# Side-chain changes in a nanobody against a GTP-binding protein

The target is a GTP-binding protein from the Chryseobacterium group, or possibly one domain of it: MNIEQLKKQLDEKQLRHKELFDFLYFKQLPQDEYDKFNKENIHLFEEYRKLSEEIRALKLELMTPEEKLEYYRQKELAKEKYKNS

The starting binder is a nanobody: QVQLVESGGGMVQPGGSLRLSCAASGFTFSDFDMSWVRRAPGKGPEWVSTIDYDGIDISYADSVKGRFTISRDNAKNTLYLQMNSLKPEDTALYYCTARTVSYEDDELKPYYYWGQGTQVTVSS

The predicted pose of the binder on its target:
Amino acid sequence: MNIEQLKKQLDEKQLRHKELFDFLYFKQLPQDEYDKFNKENIHLFEEYRKLSEEIRALKLELMTPEEKLEYYRQKELAKEKYKNS
Amino acid sequence: QVQLVESGGGMVQPGGSLRLSCAASGFTFSDFDMSWVRRAPGKGPEWVSTIDYDGIDISYADSVKGRFTISRDNAKNTLYLQMNSLKPEDTALYYCTARTVSYEDDELKPYYYWGQGTQVTVSS
């Protein structure tokens, strides 16, 4: 898949991801109502999670080798910060 | 047990700056995507900015791009919002929110938390 096809996929997934965010997360509910809302919409939360991972994968694929190296360096540094406790 | 506690709000003149903080406890902060949401008087909520759990996916509402900067420090369990070039329309109660979707015992479980908010008032 060429770069233009990857960017088009990213744009489409970001559009759907924003629509799901607005519906799922852009509400302030009483804490006891979240359980019901979550169960009624569990398939949308699953779609949102999947889109989040696909967007990250596409963004990583679109990075230069230098950008990709820096991303993984930062991710490893974050893991090492939690070695205590 | 879960707490999101916003601070750093206050009254400033137009053009001023504020830095909001959100201290998180009672959950694994580094597993959660974080957002700032604001609510102006008499209006519904407005999304401001999002930062994902590892800081790669950062986004802003058009109305704040170039003026606001979201960041997080996973070692301190803290989310930040640096607000520069403040305008009267930025006046609102600013909420910290946290979300994730995890698997627990082969069951998908979404989590979503809101803080109590910190007031930002921009007026002369």

The site is mostly helical. It includes an aromatic patch around target Phe21, Tyr25 and Phe26, where a helix runs into a loop, a hydrophobic stretch at Ile42 and Phe45, and a basic region around Arg56. The nanobody approaches with its CDR2 and CDR3 loops and part of its framework. Residues are numbered sequentially along each chain, not by an antibody scheme.

All structures and binding outcomes here come from computation, not measurement. Each mutant is made from and compared with the current lead, the best design up to that point.

## R99H

What happens when histidine replaces Arg99 in CDR3? R99H is favored by the calculation and becomes the current lead. The arginine lies against target Phe21 and Tyr25 and hydrogen-bonds to Tyr48. Histidine gives up that bond but keeps both aromatic neighbors, so a compact, largely neutral ring may suit this patch better than a long cation.

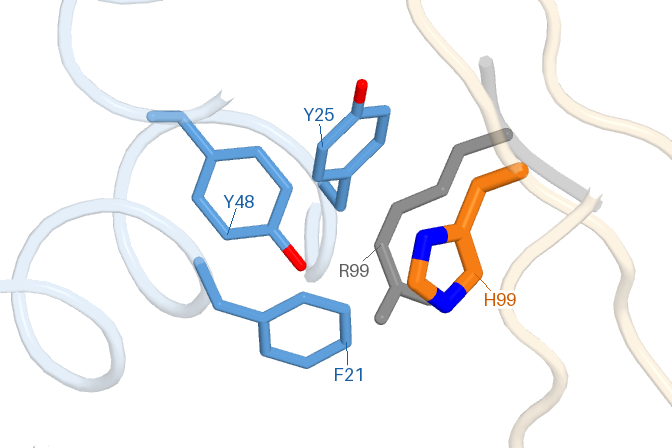
R99H beside target Phe21, Tyr25 and Tyr48, with the old side chain gray, the new one orange and target residues blue. These views use one predicted model apiece and draw its polar contacts as dashes; a bond that most other predictions lack is treated as absent in the text.

## D52E and Y112Q

How does the binder fare with a longer acid in CDR2 and glutamine in CDR3? With D52E and Y112Q the modelled interface improves, and both are carried forward. Either acid at position 52 forms a salt bridge with target Arg56.

Binder Tyr112 hydrogen-bonds to the backbone of target Tyr25, whereas Gln112 bonds to that of Leu24. The glutamine still touches target Tyr25, adds Tyr34, and bonds to Gln31 through its own backbone. Because the changes come together, neither can take sole credit.

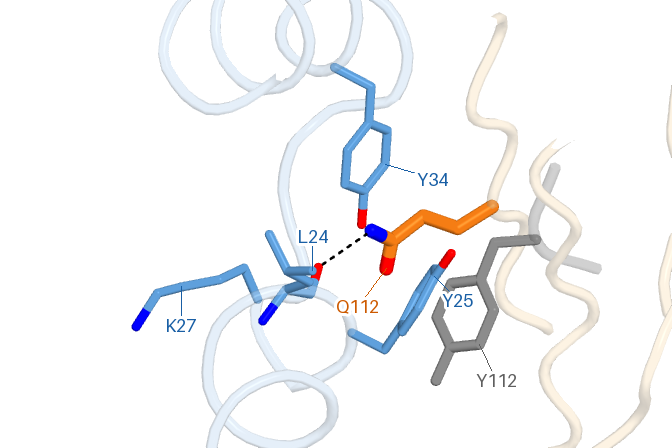
Y112Q with target Leu24, Tyr25, Lys27 and Tyr34.

## D54A

What if Asp54 in CDR2 becomes alanine? D54A scores below the current lead. The aspartate forms a salt bridge with target Lys75, while alanine finds no lasting partner. Losing that charge pair is the likely cost, though two hydrogen bonds elsewhere also disappear.

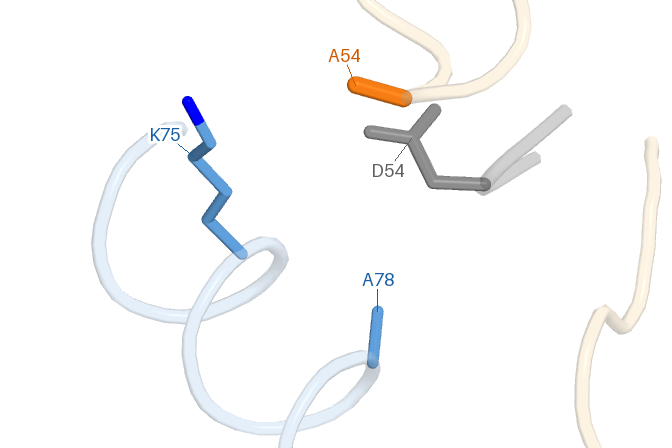
D54A with target Lys75 and Ala78.

## Q112L

How does leucine compare with the binder's Gln112? Q112L is expected to hurt. Leucine still rests against target Tyr25 and Tyr34, but the bonds to Leu24 and Gln31 are gone, as is one from binder Trp114 to target Tyr34. Since the two side chains are similar in size, the result suggests that the amide matters.

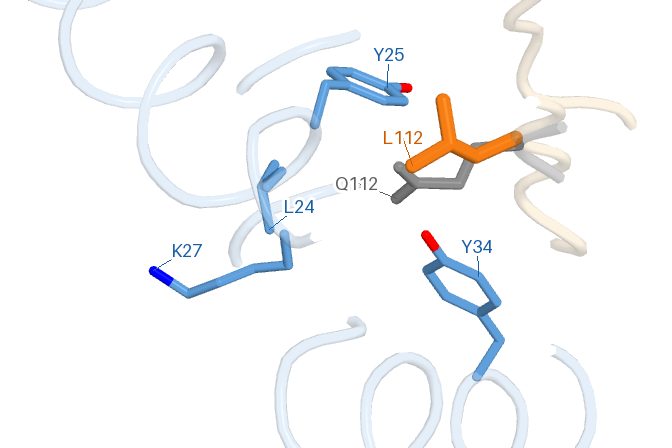
Q112L with target Leu24, Tyr25, Lys27 and Tyr34.

## S35M

What does methionine do in place of Ser35 in CDR1? S35M is disfavored by the calculation. Serine only grazes target Phe21, and methionine makes fuller contact. However, binder His99 loses that same ring and binder Val101 loses target Phe45, so the longer side chain may crowd CDR3.

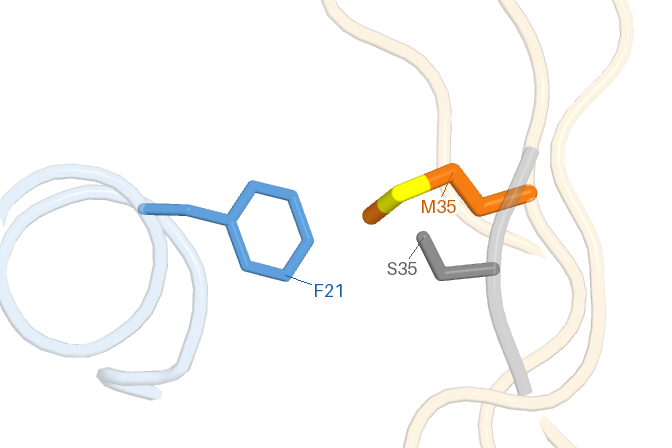
S35M with target Phe21.

## Q112R

What follows from arginine at binder position 112? With Q112R the modelled interface deteriorates. Contact with target Tyr25 and Tyr34 survives, but the bonds to Leu24 and Gln31 do not, and binder Trp114 again loses its bond to target Tyr34. Arginine can donate hydrogen bonds, yet its length or charge seems to keep it from standing in for glutamine.

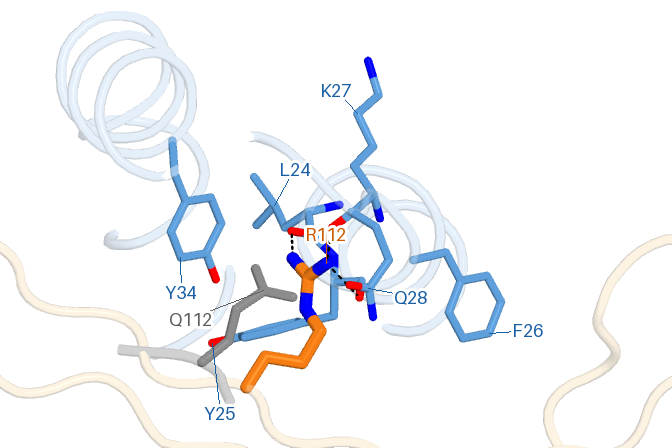
Q112R with target Leu24 through Gln28 and Tyr34.

## S35F

How does an aromatic ring fare at binder position 35? S35F scores below the current lead. Phenylalanine engages target Phe21 more than serine does, but CDR3 loses the same contacts with Phe21 and Phe45 as it does with methionine. Binder Gln112 also loses its bond to target Leu24. Both bulky replacements appear to gain their contact at the neighbors' expense.

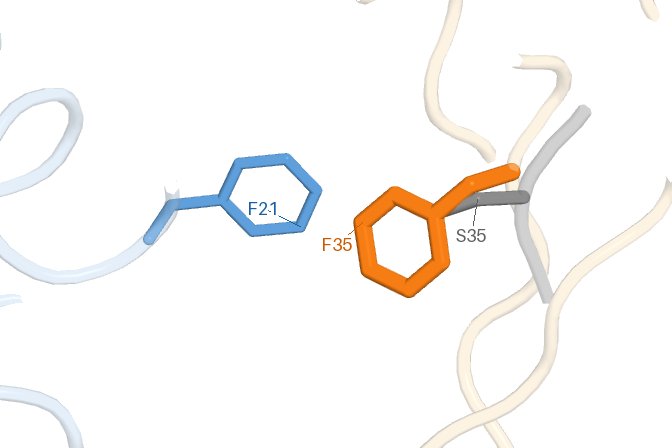
S35F with target Phe21.

## Q112I

What about branched isoleucine at binder position 112? The calculation disfavors Q112I. Isoleucine keeps target Tyr25 and Tyr34 and even reaches Phe45, but it lacks the bonds to Leu24 and Gln31. Extra hydrophobic contact apparently does not repay their loss.

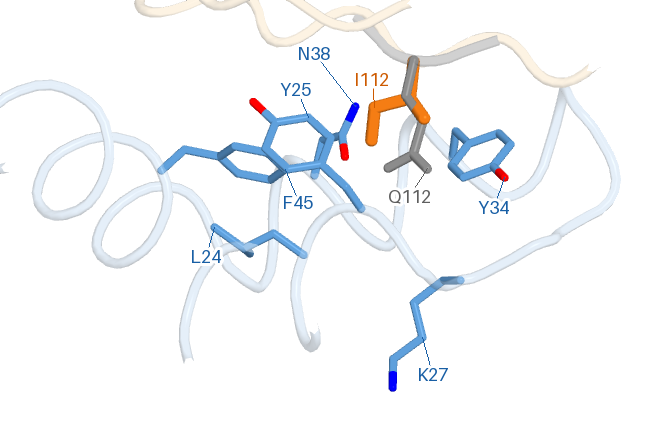
Q112I with target Leu24, Tyr25, Lys27, Tyr34, Asn38 and Phe45.

## E52R and Y103F

What comes of reversing a CDR2 charge while removing a CDR3 hydroxyl? Together, E52R and Y103F are expected to hurt. The salt bridge from binder Glu52 to target Arg56 gives way to two positive charges close together, and binder Asp54 loses its bridge to target Lys75. Either ring at position 103 lies against target Arg49. Repulsion is the more plausible cause, although neither change is tested alone.

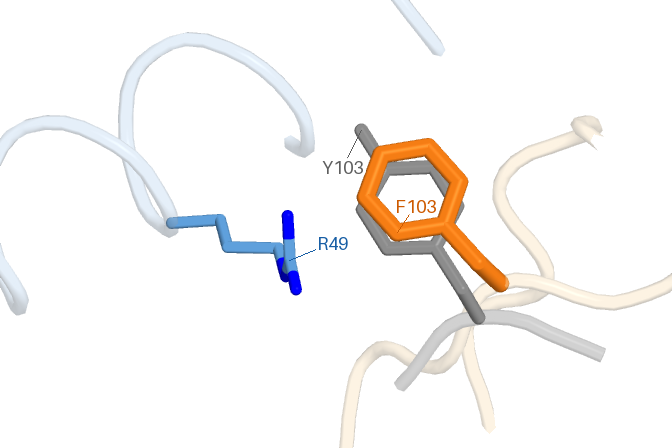
Y103F with target Arg49.

## I56L and D57L

How does CDR2 respond to two adjacent leucines? The mutant carrying I56L and D57L scores below the current lead. Binder Leu56 keeps the isoleucine's contacts with target Tyr71, Gln74 and Lys75. Binder Leu57 leans on target Arg56, which the aspartate only brushes, but binder Tyr53 and Asp54 lose their polar links to target Lys75. Removing an acid from these basic surroundings may be responsible, though the two effects cannot be separated.

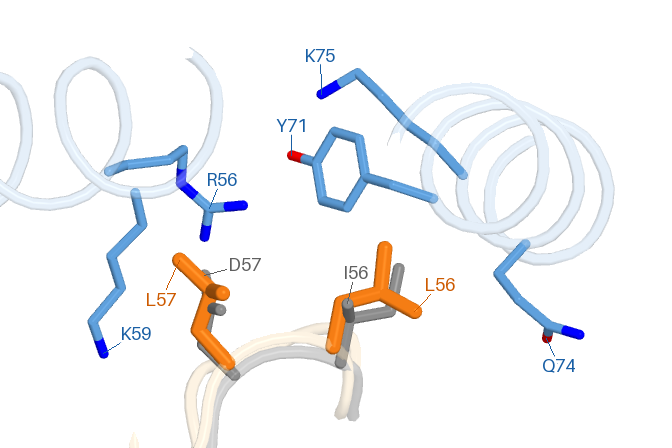
I56L and D57L with target Arg56, Lys59, Tyr71, Gln74 and Lys75.

## Y113N

What if Tyr113 in CDR3 becomes asparagine? With Y113N the modelled interface deteriorates sharply. Tyrosine sits against target Gln31, which asparagine hardly reaches. The binder shifts on the target, and its Val101 loses target Phe45 and Arg49. The large ring may therefore help position CDR3 as well as making its own contact.

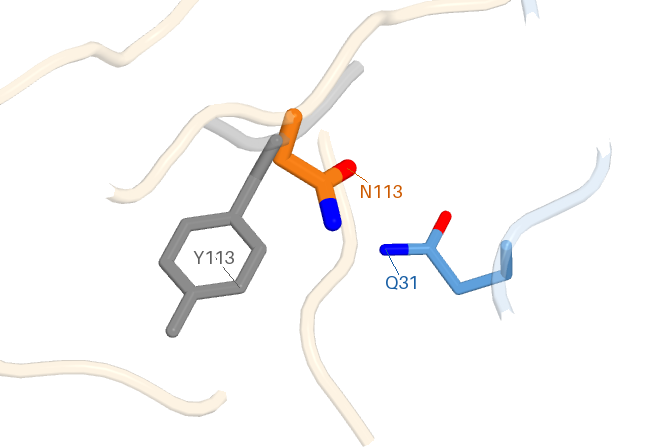
Y113N with target Gln31.

## P110H

How does histidine compare with Pro110 in CDR3? P110H is strongly disfavored by the calculation. Proline fits against target Asn38, Ile42 and Phe45. Histidine keeps the backbone bond to Asn38 and adds side-chain bonds to target Tyr25 and Asn38, but leaves Ile42, while binder Tyr103 and Leu108 each lose a contact. Proline's compact, rigid ring probably shapes the loop in a way that added hydrogen bonds cannot replace.

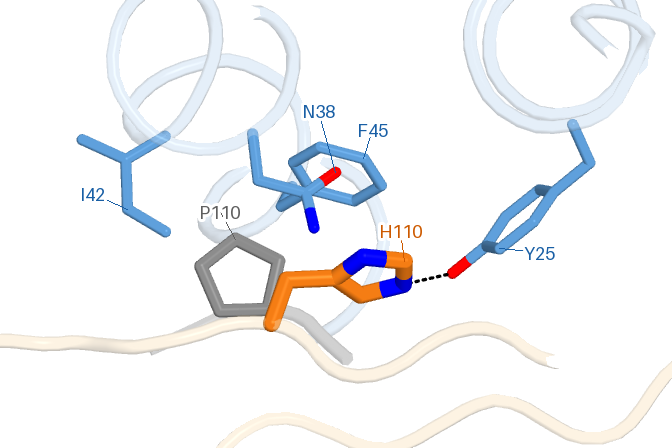
P110H with target Tyr25, Asn38, Ile42 and Phe45.

## H99V and P110K

What do valine at 99 and lysine at 110 do to the binder? H99V with P110K scores far below the current lead. The original residues touch the target's aromatic patch and hydrophobic stretch, respectively. The mutant cannot be placed reliably on the target, so there are no new contacts to explain the result or divide the blame.

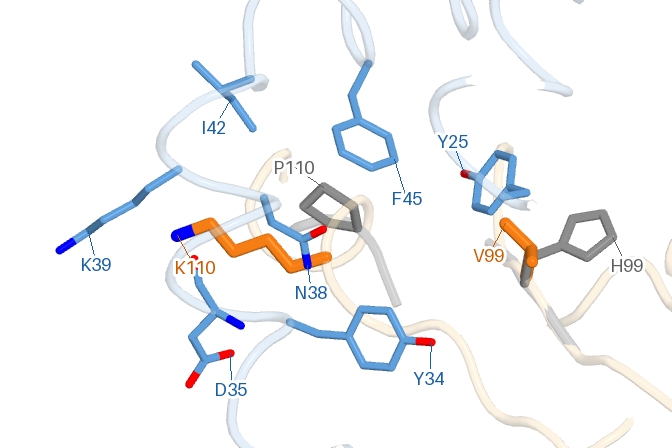
P110K and H99V laid onto the current lead's pose, with target residues including Tyr25, Asn38, Ile42 and Phe45.

## L108K

What happens when lysine replaces Leu108 in CDR3? L108K is expected to hurt greatly. Leucine covers target Ile42, Phe45 and Glu46, whereas lysine settles on nothing, not even the glutamate. This part of the helix seems to call for a nonpolar partner despite its acidic residue.

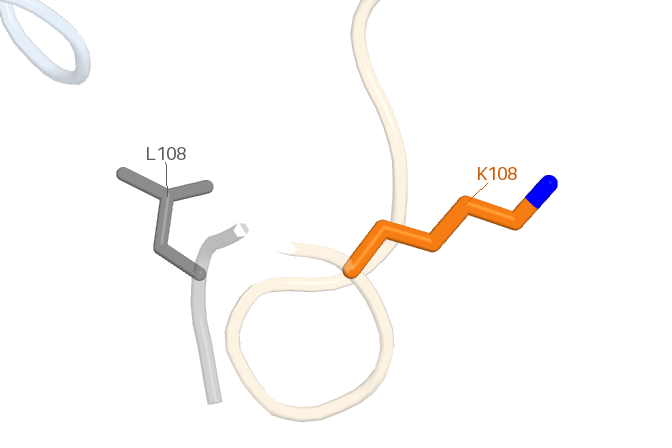
L108K, with the old binder laid onto the new pose.

## Q112A

How does alanine fare at binder position 112? Q112A is disfavored by the calculation. Of the glutamine's target partners only Tyr25 remains, and binder Trp114 loses its bond to target Tyr34. A methyl group offers neither the reach nor the hydrogen bonding of glutamine, which probably explains the drop.

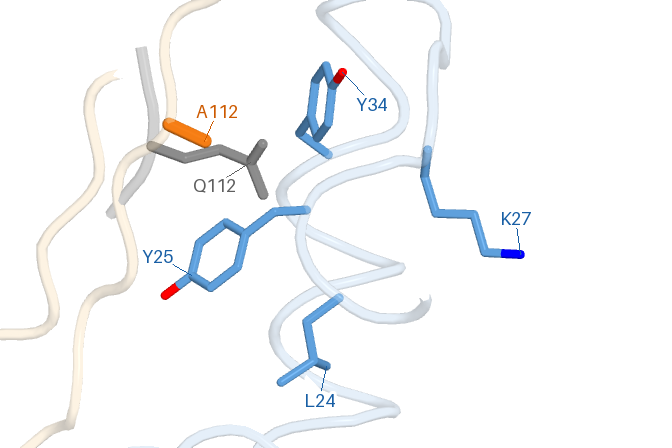
Q112A with target Leu24, Tyr25, Lys27 and Tyr34.

## Q112K

And what of lysine at the same position? Q112K scores far below the current lead. Glutamine links to target Leu24, Tyr25, Gln31 and Tyr34, but with lysine no dependable binding arrangement emerges. Contacts thus cannot say why it fares worse than arginine.

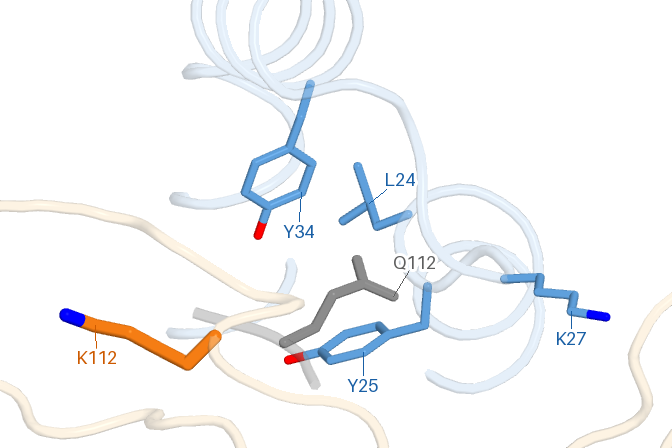
Q112K with target Leu24, Tyr25, Lys27 and Tyr34.

## Y111R

What if Tyr111 in CDR3 becomes arginine? Y111R is strongly favored by the calculation and becomes the current lead. Tyrosine only skims target Tyr25, and arginine has no persistent target partner, so direct contacts do not explain the gain.

Elsewhere, binder Ser35 and Val37 settle against target Phe21, and binder Arg39 bonds to the backbone of target Phe26. Binder Val37 and Trp47 lose contact with Phe26, and binder Tyr53 loses its bond to target Lys75. The benefit may be indirect, arising from how the framework sits on the aromatic patch.

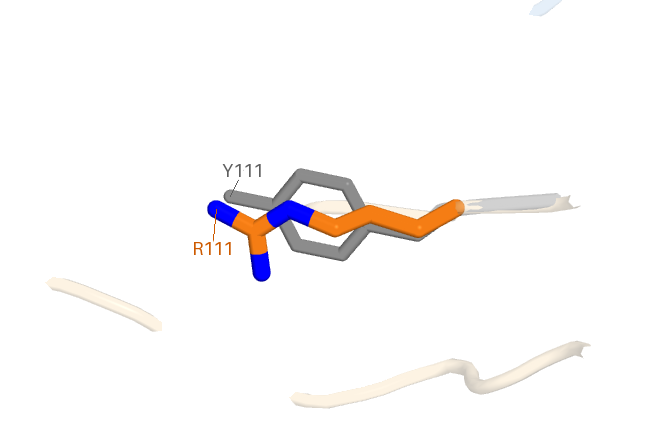
Y111R in close-up, with no target residue near enough to be drawn.

## The resulting design

The best design overall carries R99H, D52E, Y112Q and Y111R, and scores far above the start: QVQLVESGGGMVQPGGSLRLSCAASGFTFSDFDMSWVRRAPGKGPEWVSTIEYDGIDISYADSVKGRFTISRDNAKNTLYLQMNSLKPEDTALYYCTAHTVSYEDDELKPRQYWGQGTQVTVSS

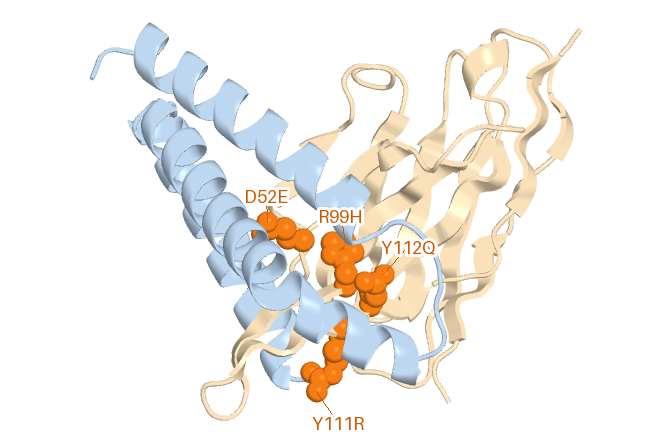
The whole final complex, with the target pale blue, the binder pale orange and side chains that differ from the start as orange spheres.

## What this target wants from a binder

Along the target helix from Asn38 to Arg49, the predictions favor close, largely nonpolar packing by binder Val101, Tyr103, Leu108 and Pro110, with Tyr113 nearby against target Gln31. Lysine at 108, histidine at 110 and asparagine at 113 each carry a large predicted cost.

At the aromatic patch, they favor histidine over arginine at binder position 99 and a small residue at 35, supported by framework Val37, Arg39, Pro45, Trp47 and Trp114. Position 112 does best with glutamine, whose neutral amide reaches the backbone of target Leu24. Arginine is preferred to tyrosine at 111, for reasons that remain unclear.

Facing target Arg56 and Lys75, the predictions favor acids at binder positions 52, 54 and 57, although only Asp54 is tested alone. They argue against removing or reversing these charges, adding bulk at 35, and putting aliphatic or positively charged side chains at 112.